# Substitutions in a minibinder against 3-alpha-hydroxysteroid dehydrogenase/carbonyl reductase

Our target is 3-alpha-hydroxysteroid dehydrogenase/carbonyl reductase: MRVALTGGATGIGAQVAEKLRAGGHEVTAFDISEPTAAVDRWIQTDLSDPASIAAAIAEATGPFDALINNAGLPPREGLEEKILQVNYFGLKAFLDGMLDKLAPGAAIVNTASRAGAMWRQNLDEVKALMALSPGEVSEFMADRSMGATRAYNLSKEAVIVLTMAETETMIARGIRMNSVSPAAVSTGILDDFVAAFGEKVAQNIARVGRPGLPEEVADVILFLISPQSNWLRGTDIVIDGGMGALAQTDMLGLK

We start from this minibinder: SREEALRIYKMEQFMLFQTFLEQLFSLLEENKDSDNKEEVLKEAKKIKKSSEKDQEQALEKFEKS

Backbone model:
Amino acid sequence: MRVALTGGATGIGAQVAEKLRAGGHEVTAFDISEPTAAVDRWIQTDLSDPASIAAAIAEATGPFDALINNAGLPPREGLEEKILQVNYFGLKAFLDGMLDKLAPGAAIVNTASRAGAMWRQNLDEVKALMALSPGEVSEFMADRSMGATRAYNLSKEAVIVLTMAETETMIARGIRMNSVSPAAVSTGILDDFVAAFGEKVAQNIARVGRPGLPEEVADVILFLISPQSNWLRGTDIVIDGGMGALAQTDMLGLK
Amino acid sequence: SREEALRIYKMEQFMLFQTFLEQLFSLLEENKDSDNKEEVLKEAKKIKKSSEKDQEQALEKFEKS
């Protein structure tokens, strides 16, 4: 397969790139920084910058069999507007611009988050965000006094909703699109710091046995671009070790 | 209903915890090669305090519902 990947420099994206290359697939990485994983091509791309997105799409040589929109900014103070500009508007602009670069039967995967799980409760605000142009985002956020946590959660809610809402469009194009919603994953130093921050963190992880690993999310992303998932369209795949199921069981009194 | 409001509150607490973990893990990954662990711990404590503030705001919202 020929695969277009954003956010391939670290974490989940680096594992995706590594697994694709090990499988003999060709990877074009669209990243602001050169990926640490071996890729076949790197195109420098700043998803906060519409001109950079347009230039990257123009430079891309298709057709691609898969598009993996994994790039995102973390919920970090000082990044409030940039979180929305990258995680939603940059993702959407890159998705829209890459559609004509996709082969017939191509698969798209968007990386959301369990932080986006309350999109139904927040649907009016999600729809309001999705109706904006990028130039309207600053005022939208100021009117709501929106902090980094809410900006991040809203960005991921919008990715889940976008994936679902575009299903008919993707069917008409002969392609499919799904999202993944992982819980937070660790690369191995978690225990030293998480234990220092509290009993609640340790207890929640203990219910599912351990934190998830980036490669475990990457395995699901690879499944979603494979023929084995051909009948999956417009769905969001939760990858959380059972945390959501445990929480729902408790809330609904199912045990 | 009050029962539905409680379920929404509990789900919000779960989501805020997931966002806190994403903030923390992002910080740790960005600083995996750092020799200044004391500064990294200081930043992690700021993230914890911010998360606790968000959790308190969610509780206040629920109690007013």

Every structure and outcome we discuss is a computer prediction, unconfirmed by experiment.

## 1. F20Y

Let's begin in the binder's first helix, where F20 just grazes target V201. For F20Y, the model expects binding to rise. The tyrosine rests against V201 and hydrogen-bonds to the backbone of target F197, so the added hydroxyl may help anchor the ring. This mutant becomes the parent, the design we build on and compare against.

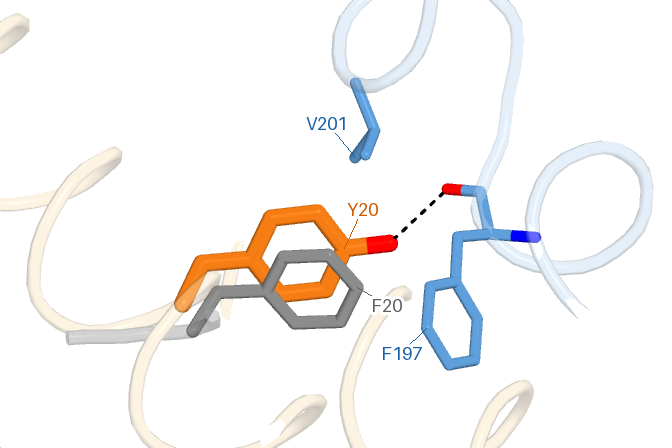
F20Y beside target F197 and V201, with the old side chain gray, the new one orange and target residues blue. In every panel, a dashed line is a polar contact in that particular model; the text follows the consensus of the predictions, so the two can differ.

## 2. D35G

Next comes the binder's loop, where D35 makes no lasting contact with the target. D35G is predicted to favor binding. Glycine makes no lasting contact either, although binder M15 now reaches target A115. Perhaps a more flexible turn lets the helices settle. We carry D35G forward.

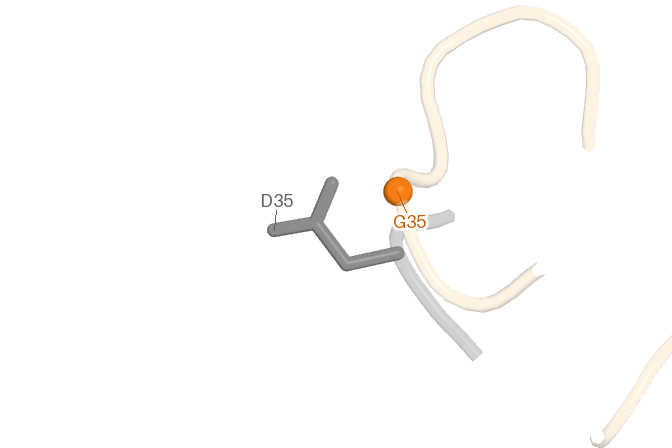
D35G, with no target residue near enough to draw.

## 3. E22W+D54Y

Binder E22 lies against target P75, Y152 and A184 and hydrogen-bonds to S113 and Y152. Binder D54, on the second helix, hydrogen-bonds to target T149. The E22W+D54Y mutant is predicted to bind far worse. The model cannot place it reliably, so we have no contacts to interpret and cannot apportion blame.

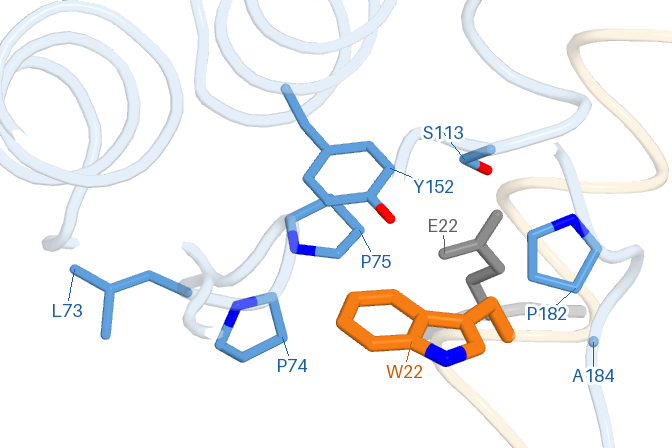
E22W amid target residues including P75, S113, Y152 and A184.

## 4. K10Q+Y20F

In the parent, binder K10 touches target M251, and binder Y20 touches target V201. For K10Q+Y20F, the model expects binding to fall sharply. Both contacts survive, so they don't explain the drop. Removing the hydroxyl would fit our first result, but K10Q may also contribute.

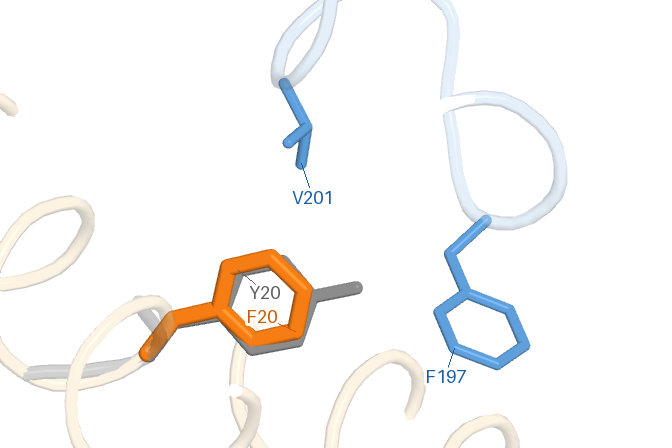
Y20F beside target F197 and V201.

## 5. E22W

Now take E22W alone, replacing the glutamate that hydrogen-bonds to target S113 and Y152. In the prediction, this substitution strongly disfavors binding. Tryptophan keeps the packing and the Y152 bond but loses S113, while binder S26 loses its bond to target R76. A bulky ring seems a poor substitute for a carboxylate between two hydroxyls.

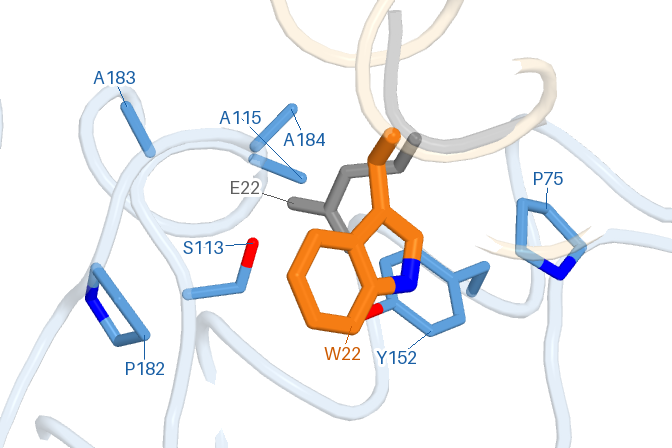
E22W with nearby target residues, including S113, Y152 and A184.

## 6. Q23F

Next door, binder Q23 leans on target P75 and hydrogen-bonds to its backbone. The Q23F mutant binds far worse, according to the model. The ring touches target P75 and R76 but cannot make that bond, and binder L28 loses target T187. We might suspect either the missing bond or the extra bulk.

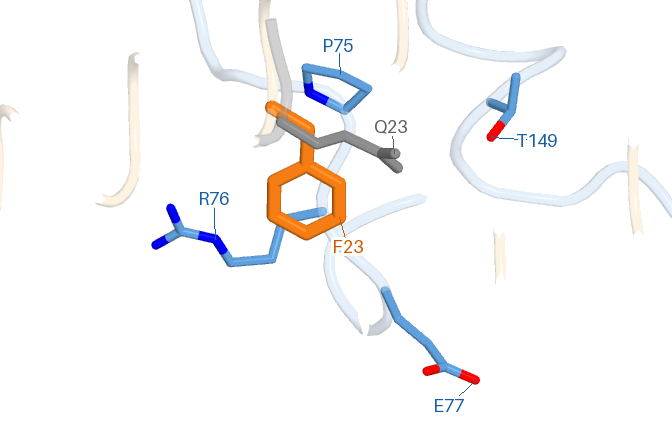
Q23F near target P75, R76, E77 and T149.

## 7. Q23A

What about trimming that same glutamine, which bonds to target P75, to alanine? For Q23A, the model expects binding to hold. Alanine only brushes P75 and loses the bond, which suggests that bulk was phenylalanine's problem. We keep the parent.

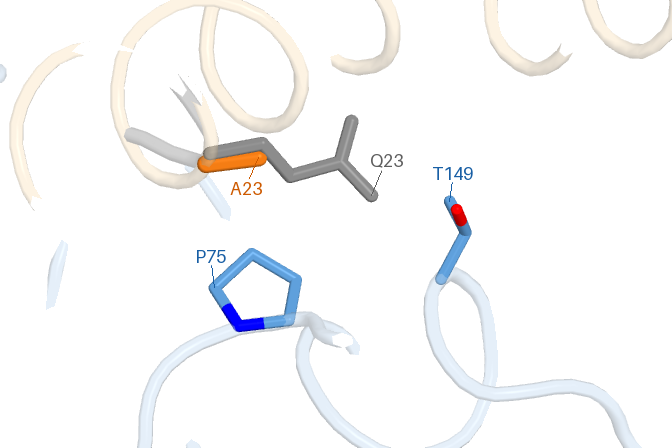
Q23A near target P75 and T149.

## 8. Q18G+L28R

Binder Q18 skims target R114, A183 and M243, while binder L28 nestles among target T187, I189, L190, F193 and F197. Q18G+L28R weighs heavily against predicted binding. Glycine has no stable contact, and arginine hydrogen-bonds to target S186 but gives up T187 and F197. A charge in this greasy patch could be costly, as could glycine within a helix; we can't separate the two.

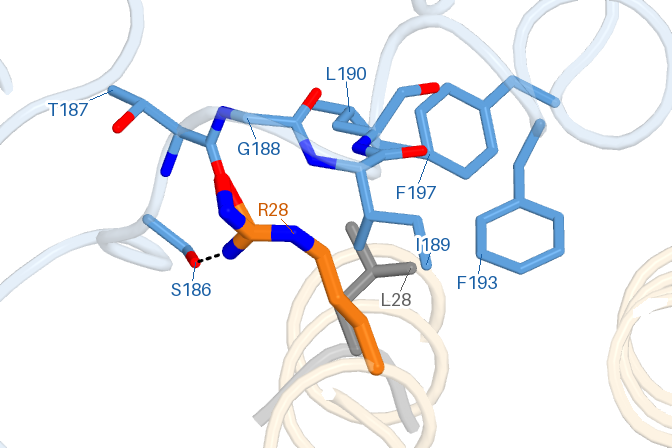
L28R among target residues including S186, I189, L190, F193 and F197.

## 9. F17K

The ring of binder F17 lies across target K200, V201 and N204. The F17K mutant is expected to bind much more weakly. Lysine holds none of those contacts, plausibly because it lacks the broad nonpolar face and brings a positive charge near K200.

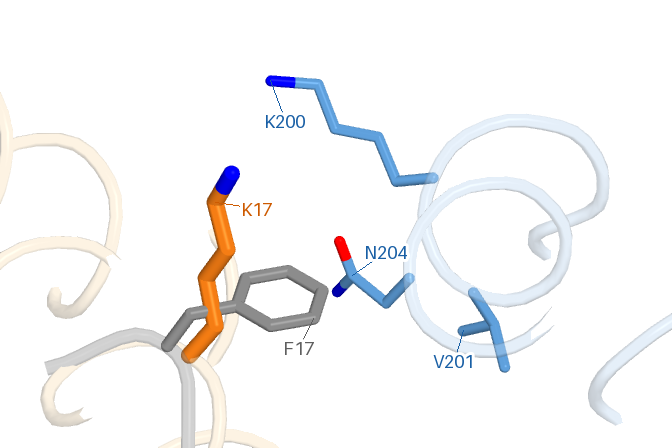
F17K near target K200, V201 and N204.

## 10. N31M+A44W

Binder N31 scarcely reaches target I189, and binder A44, on the second helix, meets target F197. For N31M+A44W, the model expects binding to fall. Methionine finds no regular partner, while tryptophan touches both target A196 and F197. So an added contact doesn't guarantee a gain, though either substitution could be responsible.

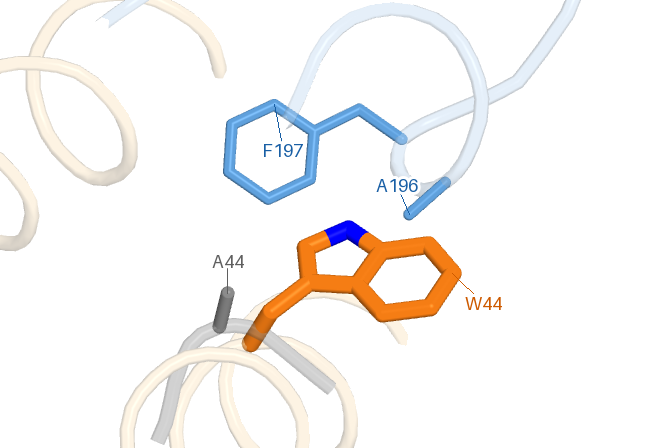
A44W beside target A196 and F197.

## 11. M11V

Early in the first helix, binder M11 touches target M118 and M251. M11V strongly disfavors binding in the model. Valine still touches both, so its partners offer no explanation. Possibly a short, branched side chain fills the space less well or destabilizes the helix.

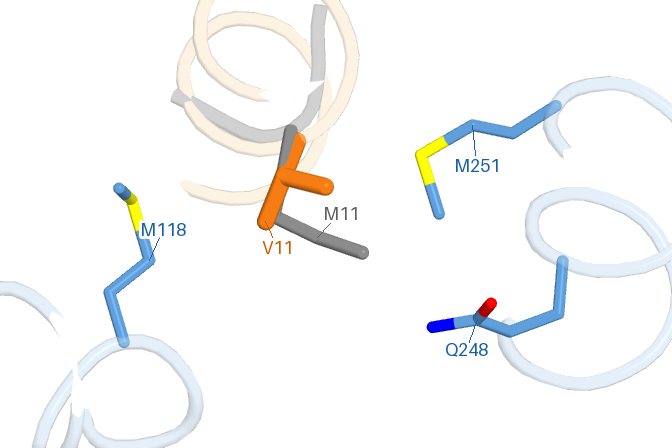
M11V near target M118, Q248 and M251.

## 12. M15V+Q23S

Binder M15 sits against target A115 and M118, and Q23, you'll recall, bonds to the backbone of target P75. The M15V+Q23S mutant is predicted to bind far better. Valine keeps both partners, and serine keeps the bond. Binder F14 and Q18 now press against target R114, and binder D54 against target T149. Smaller side chains may let the binder seat more snugly, but the credit belongs to the pair. This is our new parent.

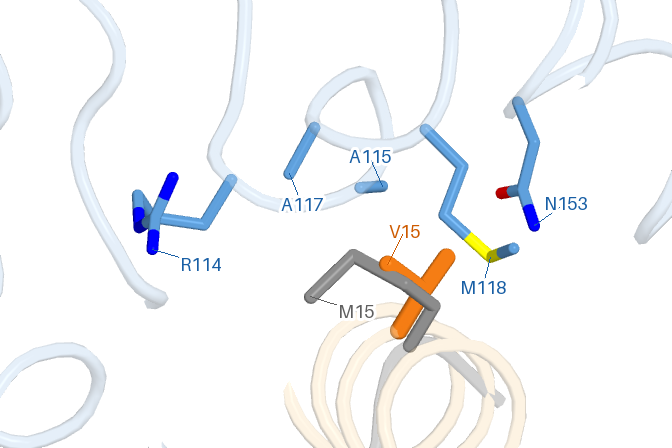
M15V among target residues including R114, A115 and M118.

## 13. E22D+L41M

We return to binder E22, bonded to target S113 and Y152, and also change binder L41, which touches target F193 from the second helix. For E22D+L41M, the model expects binding to stay about level. Aspartate keeps both bonds but loses target A184, and methionine adds target A196. A shorter acid appears tolerable, unless the two effects cancel. The parent stays.

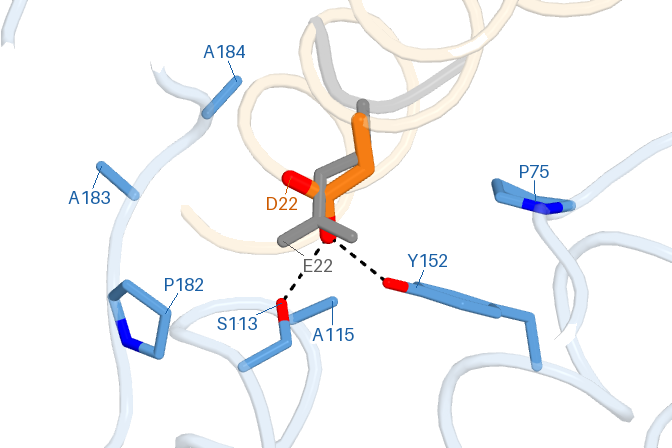
E22D with target residues including P75, S113, Y152 and A184.

## 14. E22R

Now reverse the charge of that glutamate facing target S113 and Y152. E22R is computed to disfavor binding. Arginine lies along target P74, P75 and Y152 but makes neither hydrogen bond. Together with tryptophan and aspartate, this suggests a site that prefers a carboxylate engaging both hydroxyls.

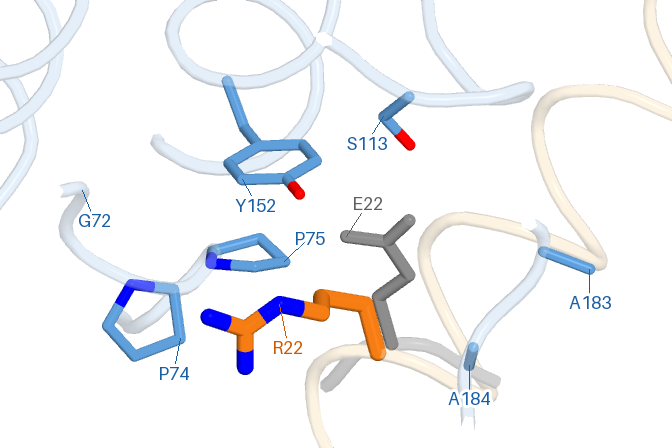
E22R with target residues including P74, P75, S113 and Y152.

## 15. L16Q+K37Y

Binder L16 lightly touches target T149, and binder K37, on the second helix, rests on target F193. The L16Q+K37Y mutant binds worse, the model predicts. Glutamine makes no persistent contact, and tyrosine stays on F193. These small differences don't account for the decline, and we keep neither substitution.

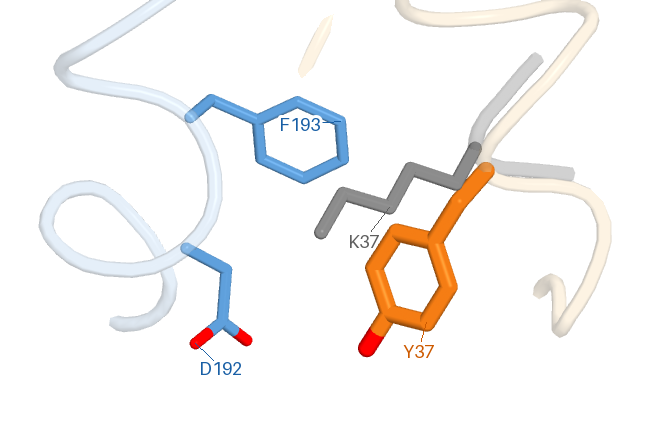
K37Y beside target D192 and F193.

## What this target wants

Our best design is mutant 12, carrying M15V+F20Y+Q23S+D35G. Its interface is modelled with confidence, and it is predicted to bind far better than the starting design.

Here is its sequence: SREEALRIYKMEQFVLFQTYLESLFSLLEENKDSGNKEEVLKEAKKIKKSSEKDQEQALEKFEKS

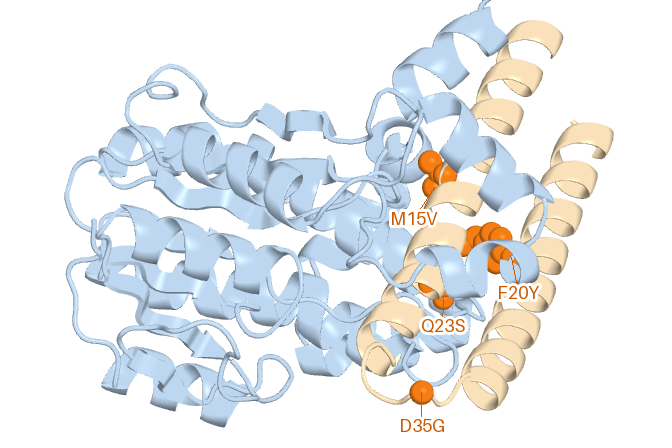
The final complex, with the target pale blue, the binder pale orange and the side chains changed by M15V+F20Y+Q23S+D35G as orange spheres.

So what should you take home? The predictions favor a long first helix carrying most of the interface, largely through nonpolar side chains. They favor methionine at binder position 11 against target M118, an aromatic ring at 17 and tyrosine at 20 around target V201, and probably leucine at 28 against target L190 and F193. Binder F14 and F25 also pack there in the first helix, though we never vary them.

Among the polar contacts, the predictions favor an acid at binder position 22 for target S113 and Y152. They also favor serine at 23, facing target P75, paired with valine at 15, and glycine at 35 in the loop.

They argue against tryptophan or arginine at 22, a bulky ring at 23, lysine at 17 and valine at 11. Glycine at 18, arginine at 28 and tryptophan at 44 deserve caution too, but we see each only alongside another substitution.